Designing a minibinder against a pyridoxamine 5'-phosphate oxidase family protein

The site on this Oscillospiraceae protein poses a mixed chemical problem. A helix and neighbouring loop present hydrophobic side chains among charged groups and exposed backbone, so a binder must cover the greasy surface while satisfying the polar atoms around it. All structures here are modelled, and every effect on binding is a prediction rather than a measurement.

Target: MMIRREITDIDEIDAVLREAKMCRLALIDGDRPYIEPLLFGYCLSGGNPEFYFRCGEKSELIDIIKKNNKASFEIDKLNEVVPDEENPSLFEADYEYVSVTGTIEFITGIDKITGFSHILKKYNENGGECNISEQVLNSFAVLKLTADEIYCKKQTKAIGEPNEIEQGND

Starting 64-residue binder: NPALSAEEKEDARLIIPLARQYIESIRRRRAEEGGAQSREQREKDDRMIAAAQRKIKELEAELQ

Backbone model:
């Protein structure tokens, strides 16, 4: 059986985001959805969650966002596909995810450095010094998604029946 | 003010050196160009350097 839980604790949400390696950024391209996988950074402190992305200056993302700045962001982690004990064709996922909806904007100047630092923090795990020059920063755009809504869910398989465990059937 | 969280302090410690490197890269480019830089570009560079210096000062104060 699966246990389904909405997660509202910020430290638990942070744990899910920290482990995720790529996101799916969903945009509105006229009448059509558009999804692009991206590396991302994030900042949960200061009240409103913010998410950061890097893209090339000629990316299609830029034209789409200029026309419609509504966006969604999703990350997930699959832990296991769990078959039903009576019918293996009835399988479910043991997984967790974060979904965000909000507005995206291009950031410039010192804010671009700050936003890019959140991306670096996620992928520079050794804490080594990163070198940033004007030429490097001018070679890409940085996007900021400000969250209007954030939703986090865990769906986990149930641990065995408590009475069997309590009876010491080792 | 309330003390910054460990994570906020970690962020500040990452941002400060990045902002310093950005300022230094602008100054190096200006030195290499000598007097050829337009007034408009020089003024834009000055505003960017000042904004980055202000951010560094703010973050250093928050780390106290």
């Amino acid at each position: 059986m699966m246990i389904r839980r909405e997660i509202t604790d910020i430290d638990e949400i942070d744990a899910v985001l920290r482990e995720a390696k790529m996101c799916r950024l969903a945009l509105i391209d006229g009448d059509r959805p558009y999804i692009e996988p991206l590396l991302f950074g994030y900042c949960l402190s200061g009240g409103n969650p913010e998410f950061y992305f890097r893209c090339g200056e000629k990316s299609e993302l830029i034209d789409i966002i200029k026309k419609n700045n509504k966006a969604s962001f999703e990350i997930d982690k699959l832990n296991e596909v769990v078959p039903d004990e009576e019918n293996p064709s009835l399988f479910e996922a043991d997984y967790e995810y974060v979904s965000v909806t909000g507005t995206i904007e291009f950031i410039t100047g010192i804010d671009k450095i700050t936003g890019f630092s959140h991306i670096l923090k996620k992928y520079n795990e050794n804490g080594g010094e990163c070198n940033i020059s004007e030429q490097v920063l001018n070679s890409f755009a940085v996007l900021k998604l400000t969250a209007d809504e954030i939703y986090c869910k865990k769906q986990t398989k149930a641990i065995g029946e408590p009475n069997e465990i309590e009876q010491g059937n080792d | 003010n309330p003390a910054l969280s460990a994570e906020e302090k970690e962020d500040a410690r990452l941002i400060i050196p990045l902002a310093r490197q950005y300022i230094e890269s602008i100054r190096r480019r200006r030195a290499e160009e000598g007097g050829a830089q337009s007034r408009e570009q020089r003024e834009k560079d000055d505003r960017m350097i000042a904004a980055a210096q202000r951010k560094i000062k703010e973050l250093e104060a928050e780390l106290q």

The binder lays its first helix along the site, with a few contacts from its second. Residues numbered above 64 are the target's, and lower numbers are the binder's unless stated otherwise. Each design is built on and compared with the template, the best sequence so far.

1. From what the model says, Glu10Tyr/Leu18Val/Ser25Lys likely diminishes binding greatly. Originally Glu10 grazes Lys121, Leu18 lies against Ser117, Leu120, Cys130 and Ile132, and Ser25 hydrogen-bonds to the Glu134 backbone. The variant cannot be placed reliably on the target, so its contacts cannot identify a culprit.

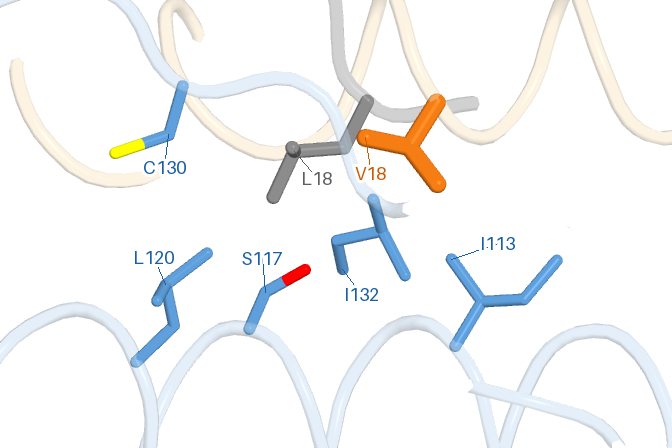
Leu18Val near the target's Ser117, Leu120 and Ile132, with the old side chain gray, the new one orange and target residues blue. The close-ups each come from a single predicted structure, whose polar contacts are dashed; the text counts only contacts that most of the models share.

2. The Pro17Gln variant is predicted to bind more strongly. Proline makes no lasting contact, whereas glutamine hydrogen-bonds to the Cys130 backbone. Removing a proline may also steady the first helix. This becomes the template.

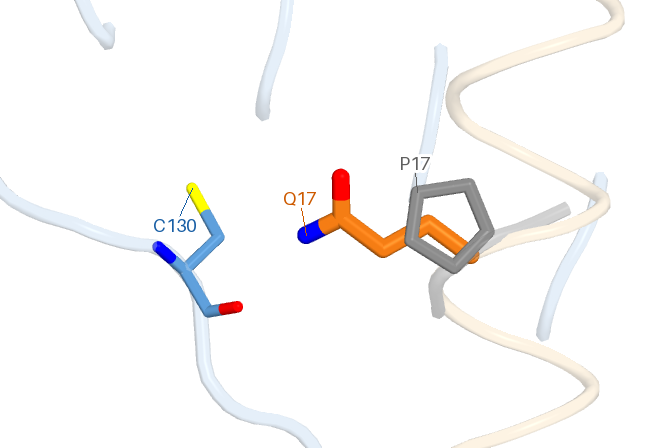
Pro17Gln beside the target's Cys130.

3. When Leu14Tyr is introduced, the predicted complex is weaker. The ring keeps leucine's contact with Ser117 and adds Leu120, while Glu7 loses its packing against Lys121. Perhaps the bulk fits awkwardly here, since the hydroxyl gains no hydrogen bond in return.

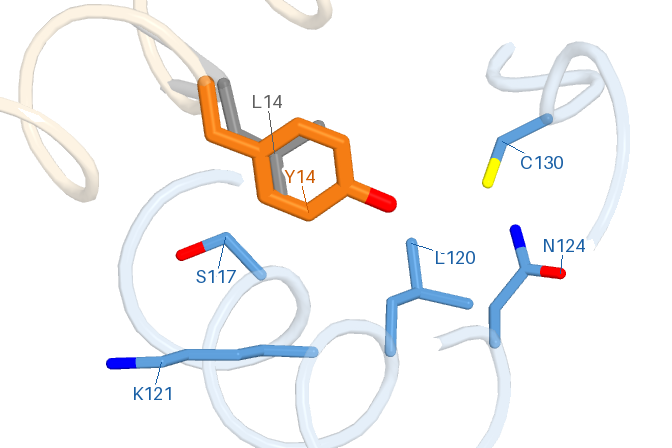
Leu14Tyr with the target's Ser117, Leu120 and Lys121.

4. Taken as a pair, Asp11Tyr/Lys55Gln appears to disfavor binding strongly in the model. Tyr11 hydrogen-bonds to Ser117 and His118 but gives up aspartate's salt bridge to Lys121. Gln55, on the second helix, trades packing against Ile110 for a hydrogen bond to Thr114. I suspect the lost charge pair, though neither substitution is isolated.

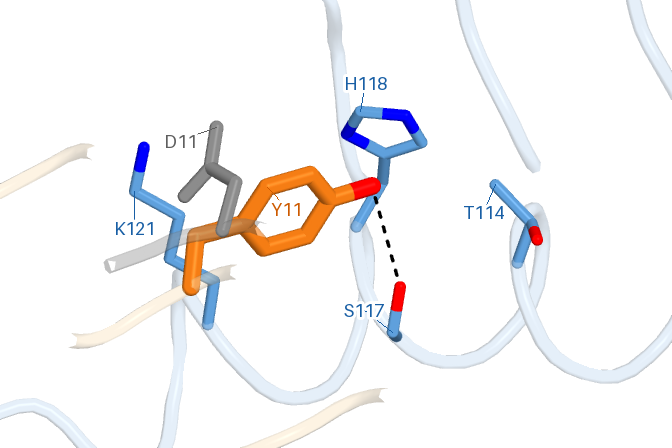
Asp11Tyr among the target's Ser117, His118 and Lys121.

5. The model suggests that Arg29Asn/Ala52Leu greatly diminishes binding. Asn29 replaces the salt bridge to Glu134 with hydrogen bonds to Glu134 and Gln135, and Leu52 rests on Ile110, which alanine only brushes. Neutral hydrogen bonds may be a poor substitute for a countercharge, or the leucine may crowd the interface.

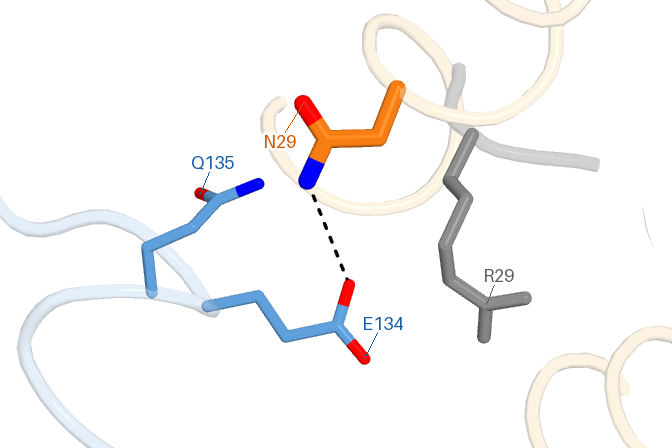
Arg29Asn facing the target's Glu134 and Gln135.

6. The Tyr22Ala/Ala51Met variant is expected to bind far less strongly. Tyr22 covers Ile113, Glu134 and Leu137, whereas alanine scarcely reaches the surface. Met51 simply keeps the existing contact with Ile110. Uncovering the hydrophobic patch beneath the ring is the likelier cause.

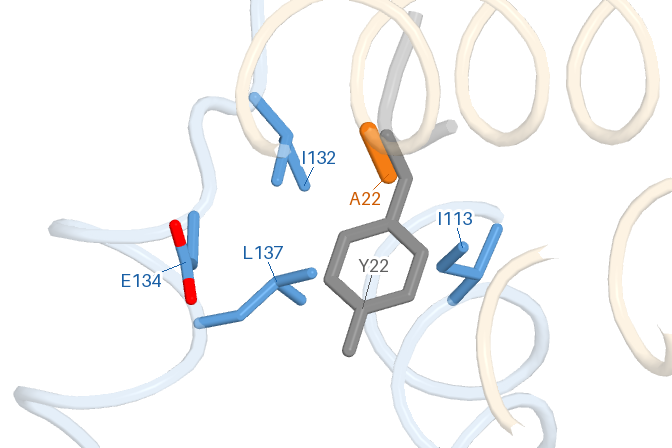
Tyr22Ala over the target's Ile113, Glu134 and Leu137.

7. With Leu18Val/Gln21Ser, the modelled complex is tighter. Val18 keeps Ile113, Leu120 and Ile132, exchanging Ser117 for Cys130. Ser21 retains glutamine's hydrogen bond to the Ile132 backbone, drops the one to Cys130 and lies against Asn131. Together the shorter side chains may let the helix settle against the loop. Valine is evidently acceptable in this setting, despite design 1, and both substitutions enter the template.

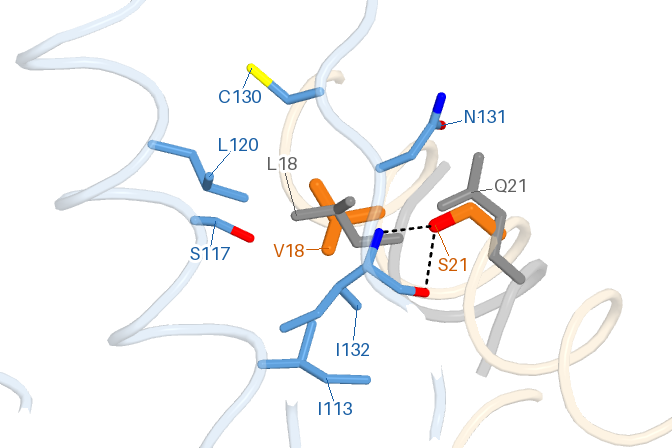
Leu18Val and Gln21Ser against the target's Leu120, Cys130, Asn131 and Ile132.

8. Taken together, Leu14Pro/Gln17Ala/Ala19Gly appears to disfavor binding heavily in the prediction. Pro14 keeps Lys121 but loses Ser117 and Cys130, Ala17 still meets Glu129, and Gly19 nearly lets go of Ile113. Proline and glycine both tend to destabilize helices, which may matter as much as the lost contacts.

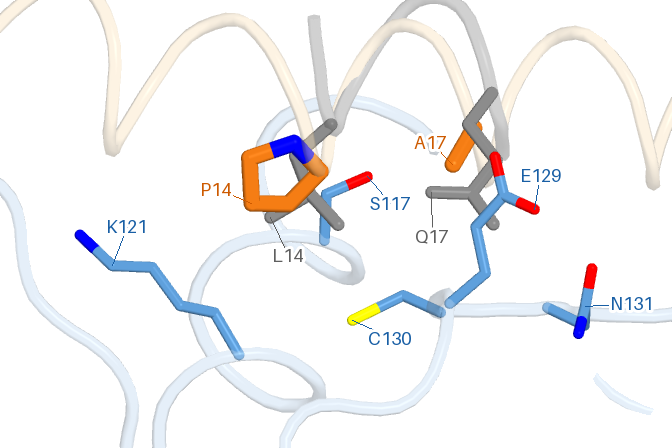
Leu14Pro and Gln17Ala near the target's Lys121, Glu129 and Cys130.

9. According to the model, Leu14Tyr/Arg29Lys likely diminishes binding. Tyr14 keeps leucine's partners, adds Leu120 and hydrogen-bonds to Asn124. Lys29 preserves the salt bridge to Glu134 but not arginine's packing against it, and Val18 loses Ile113. Either substitution could be responsible.

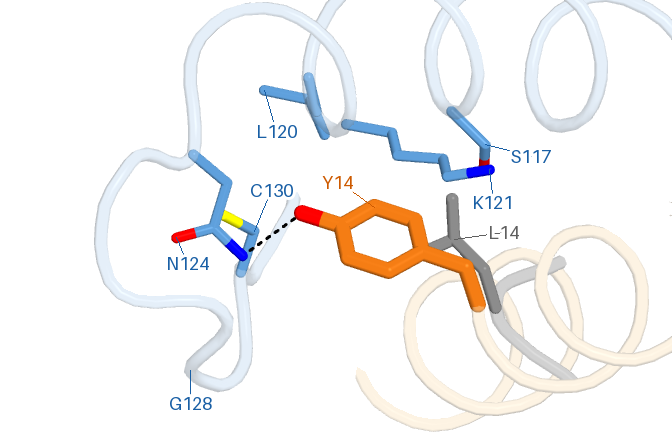
Leu14Tyr with the target's Leu120, Lys121, Asn124 and Cys130.

10. The Gln17Met variant is predicted to bind less strongly. Methionine keeps the contact with Glu129 and adds Cys130, while Tyr22 slips off Ile110. A polar side chain may suit this exposed loop better, although glutamine shows no steady hydrogen bond in this template.

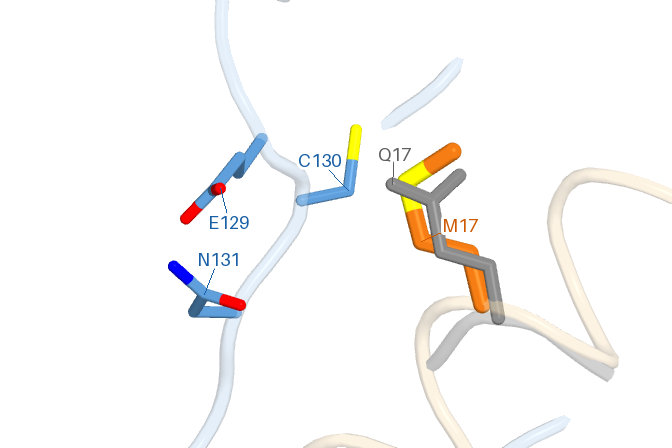
Gln17Met beside the target's Glu129 and Cys130.

11. When Leu14Tyr is introduced alone into the current template, the predicted complex is about as tight as before. Tyrosine gives up Ser117, keeps Lys121 and Cys130, and hydrogen-bonds to Asn124, apparently an even trade. The substitution is not retained, but it points to Arg29Lys as the liability in design 9 and, set against design 3, suggests that tyrosine's effect depends on its neighbours.

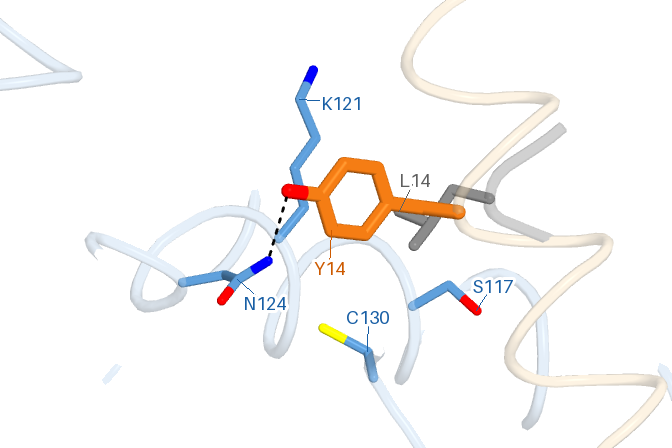
Leu14Tyr among the target's Ser117, Lys121, Asn124 and Cys130.

12. Taken on its own, Tyr22Gly appears to disfavor binding severely in the model. Contacts with Ile110, Ile113, Glu134 and Leu137 vanish, leaving a faint touch on Ile132. Glycine may also loosen the helix, but the parallel with design 6 argues that the ring is an anchor.

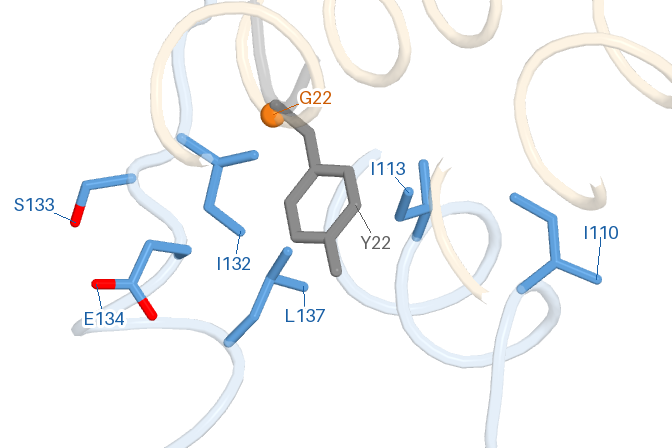
Tyr22Gly over the target's Ile110, Ile113, Glu134 and Leu137.

13. From what the model says, Glu7Asn/Leu14Tyr/Ile26Val likely enhances binding. Asn7 removes a negative charge close to the target's Asp14 and hydrogen-bonds to Lys121. Tyr14 again reaches Asn124, Val26 keeps isoleucine's contact with Glu134, and Glu10 gains a salt bridge to Lys121. Since tyrosine alone is neutral, the gain presumably needs one or both companions, and relief of repulsion is a plausible source. All three join the template.

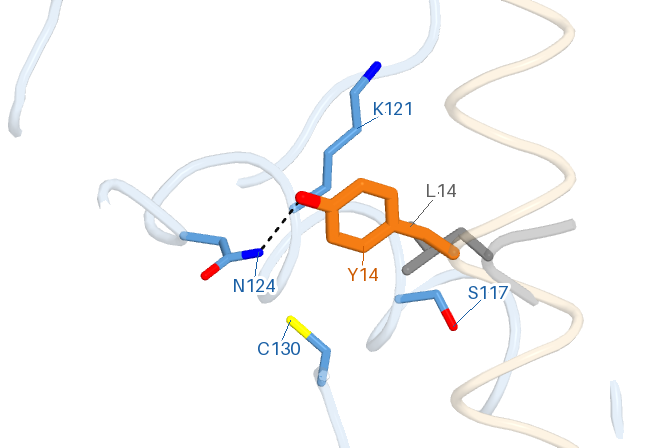
Leu14Tyr next to the target's Lys121, Asn124 and Cys130.

14. The Asn7Ser variant is expected to bind about as strongly. Serine loses the hydrogen bond and only skims Lys121, so that bond seems dispensable. Being uncharged may be what counts here. The template keeps asparagine.

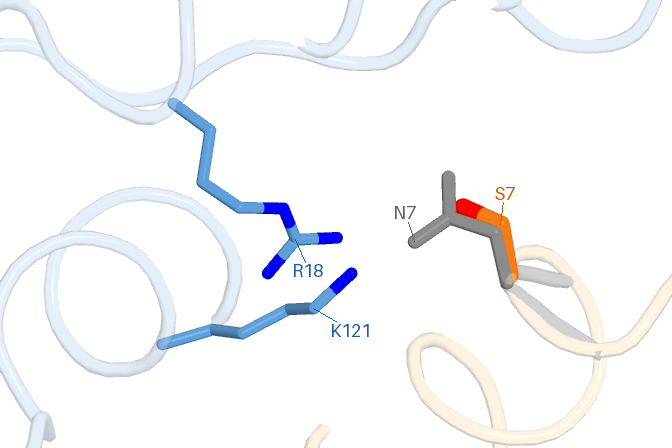
Asn7Ser near the target's Arg18 and Lys121.

15. When Gln17Arg/Val18Leu is introduced, the computed complex is weaker. Arg17 makes only glancing contact with the loop, losing glutamine's hydrogen bond to the Cys130 backbone and forming no salt bridge with Glu129. Leu18 keeps valine's partners and adds Asn131. The lost bond or the extra bulk could each account for the decline.

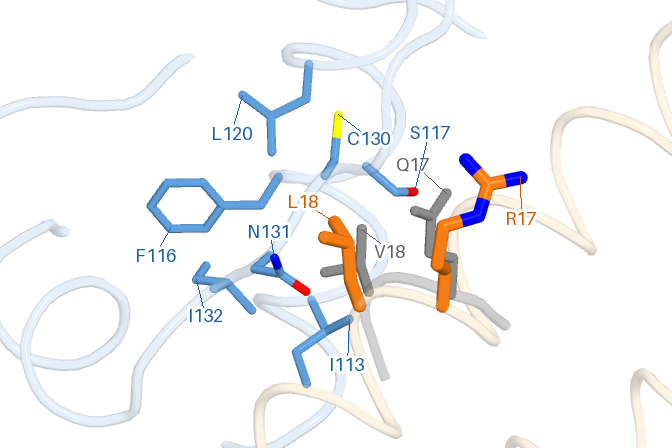
Gln17Arg and Val18Leu near the target's Leu120, Cys130, Asn131 and Ile132.

16. By itself, Asp11His appears to disfavor binding strongly in the model. Histidine hydrogen-bonds to His118 and touches Lys121, but the salt bridge is gone, and Val18 loses Leu120 and Cys130. As in design 4, a ring with new hydrogen bonds seems unable to replace the small carboxylate.

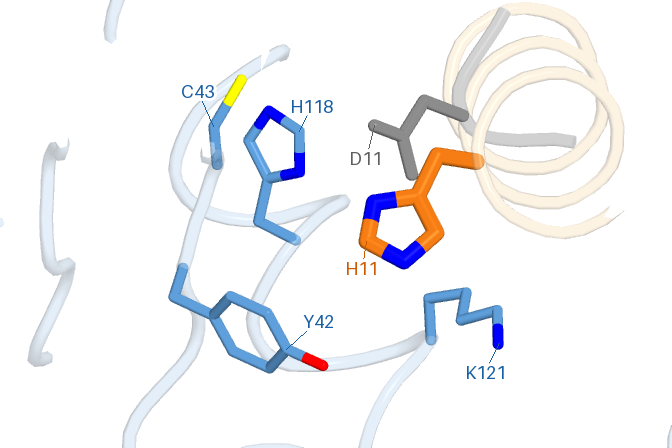
Asp11His with the target's His118 and Lys121.

17. The model indicates that Glu8Tyr/Lys55Leu likely has little effect on binding. Tyr8 rests on the target's Ser45 and Leu55 on Ile110, as their predecessors do, so neither contact seems to need a charge. Asn7 loses its hydrogen bond, again without apparent cost. The template stands.

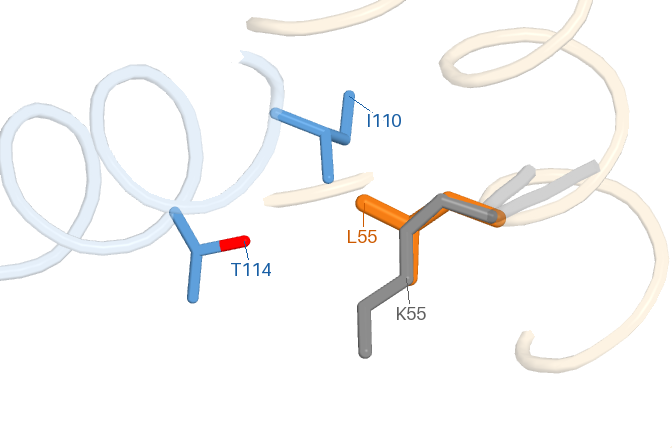
Lys55Leu beside the target's Ile110 and Thr114.

18. The Val18Glu variant is predicted to bind far less strongly. Glutamate hydrogen-bonds to the Ile132 backbone but abandons Leu120 and Cys130, and Gln17 loses its own bond to the loop. Placing a carboxylate on this hydrophobic patch likely costs more in desolvation than one hydrogen bond repays.

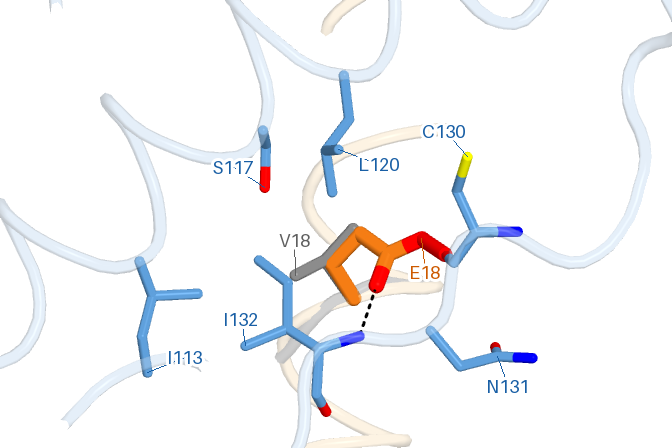
Val18Glu among the target's Ser117, Leu120, Cys130 and Ile132.

The best overall is design 13, carrying Glu7Asn/Leu14Tyr/Pro17Gln/Leu18Val/Gln21Ser/Ile26Val. It is predicted to bind far better than the starting sequence, with a confidently modelled interface.

Final binder: NPALSANEKEDARYIIQVARSYIESVRRRRAEEGGAQSREQREKDDRMIAAAQRKIKELEAELQ

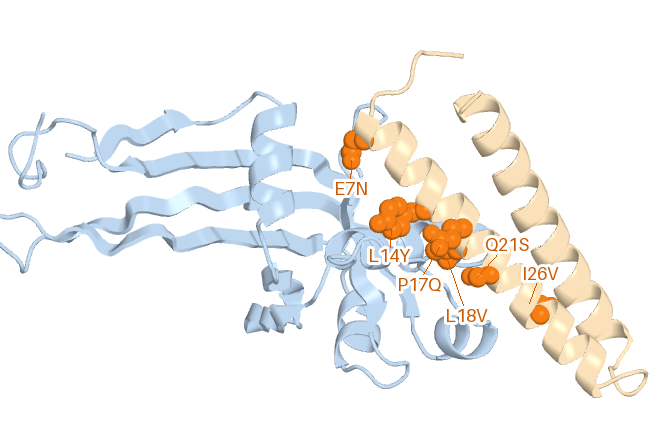
The final complex, with the target pale blue, the binder pale orange and side chains that differ from the start as orange spheres.

For this target, the predictions favor a first helix with a hydrophobic centre and a salt bridge toward each end. Position 22 wants a large ring over Ile113 and Leu137, and position 18 a compact hydrophobe against Leu120 and Ile132. Asp11 should pair with Lys121, and arginine appears the best partner tried for Glu134 at position 29. Along the loop, the models favor polar residues that reach the backbone: Gln17 to Cys130, and Ser21, introduced together with Val18, to Ile132. Position 7 seems best uncharged, position 14 takes leucine or, in the right setting, tyrosine, and positions 8 and 55 look permissive. The predictions argue against charge at 18, truncation at 22, rings in place of Asp11, and proline or glycine within the binding helix.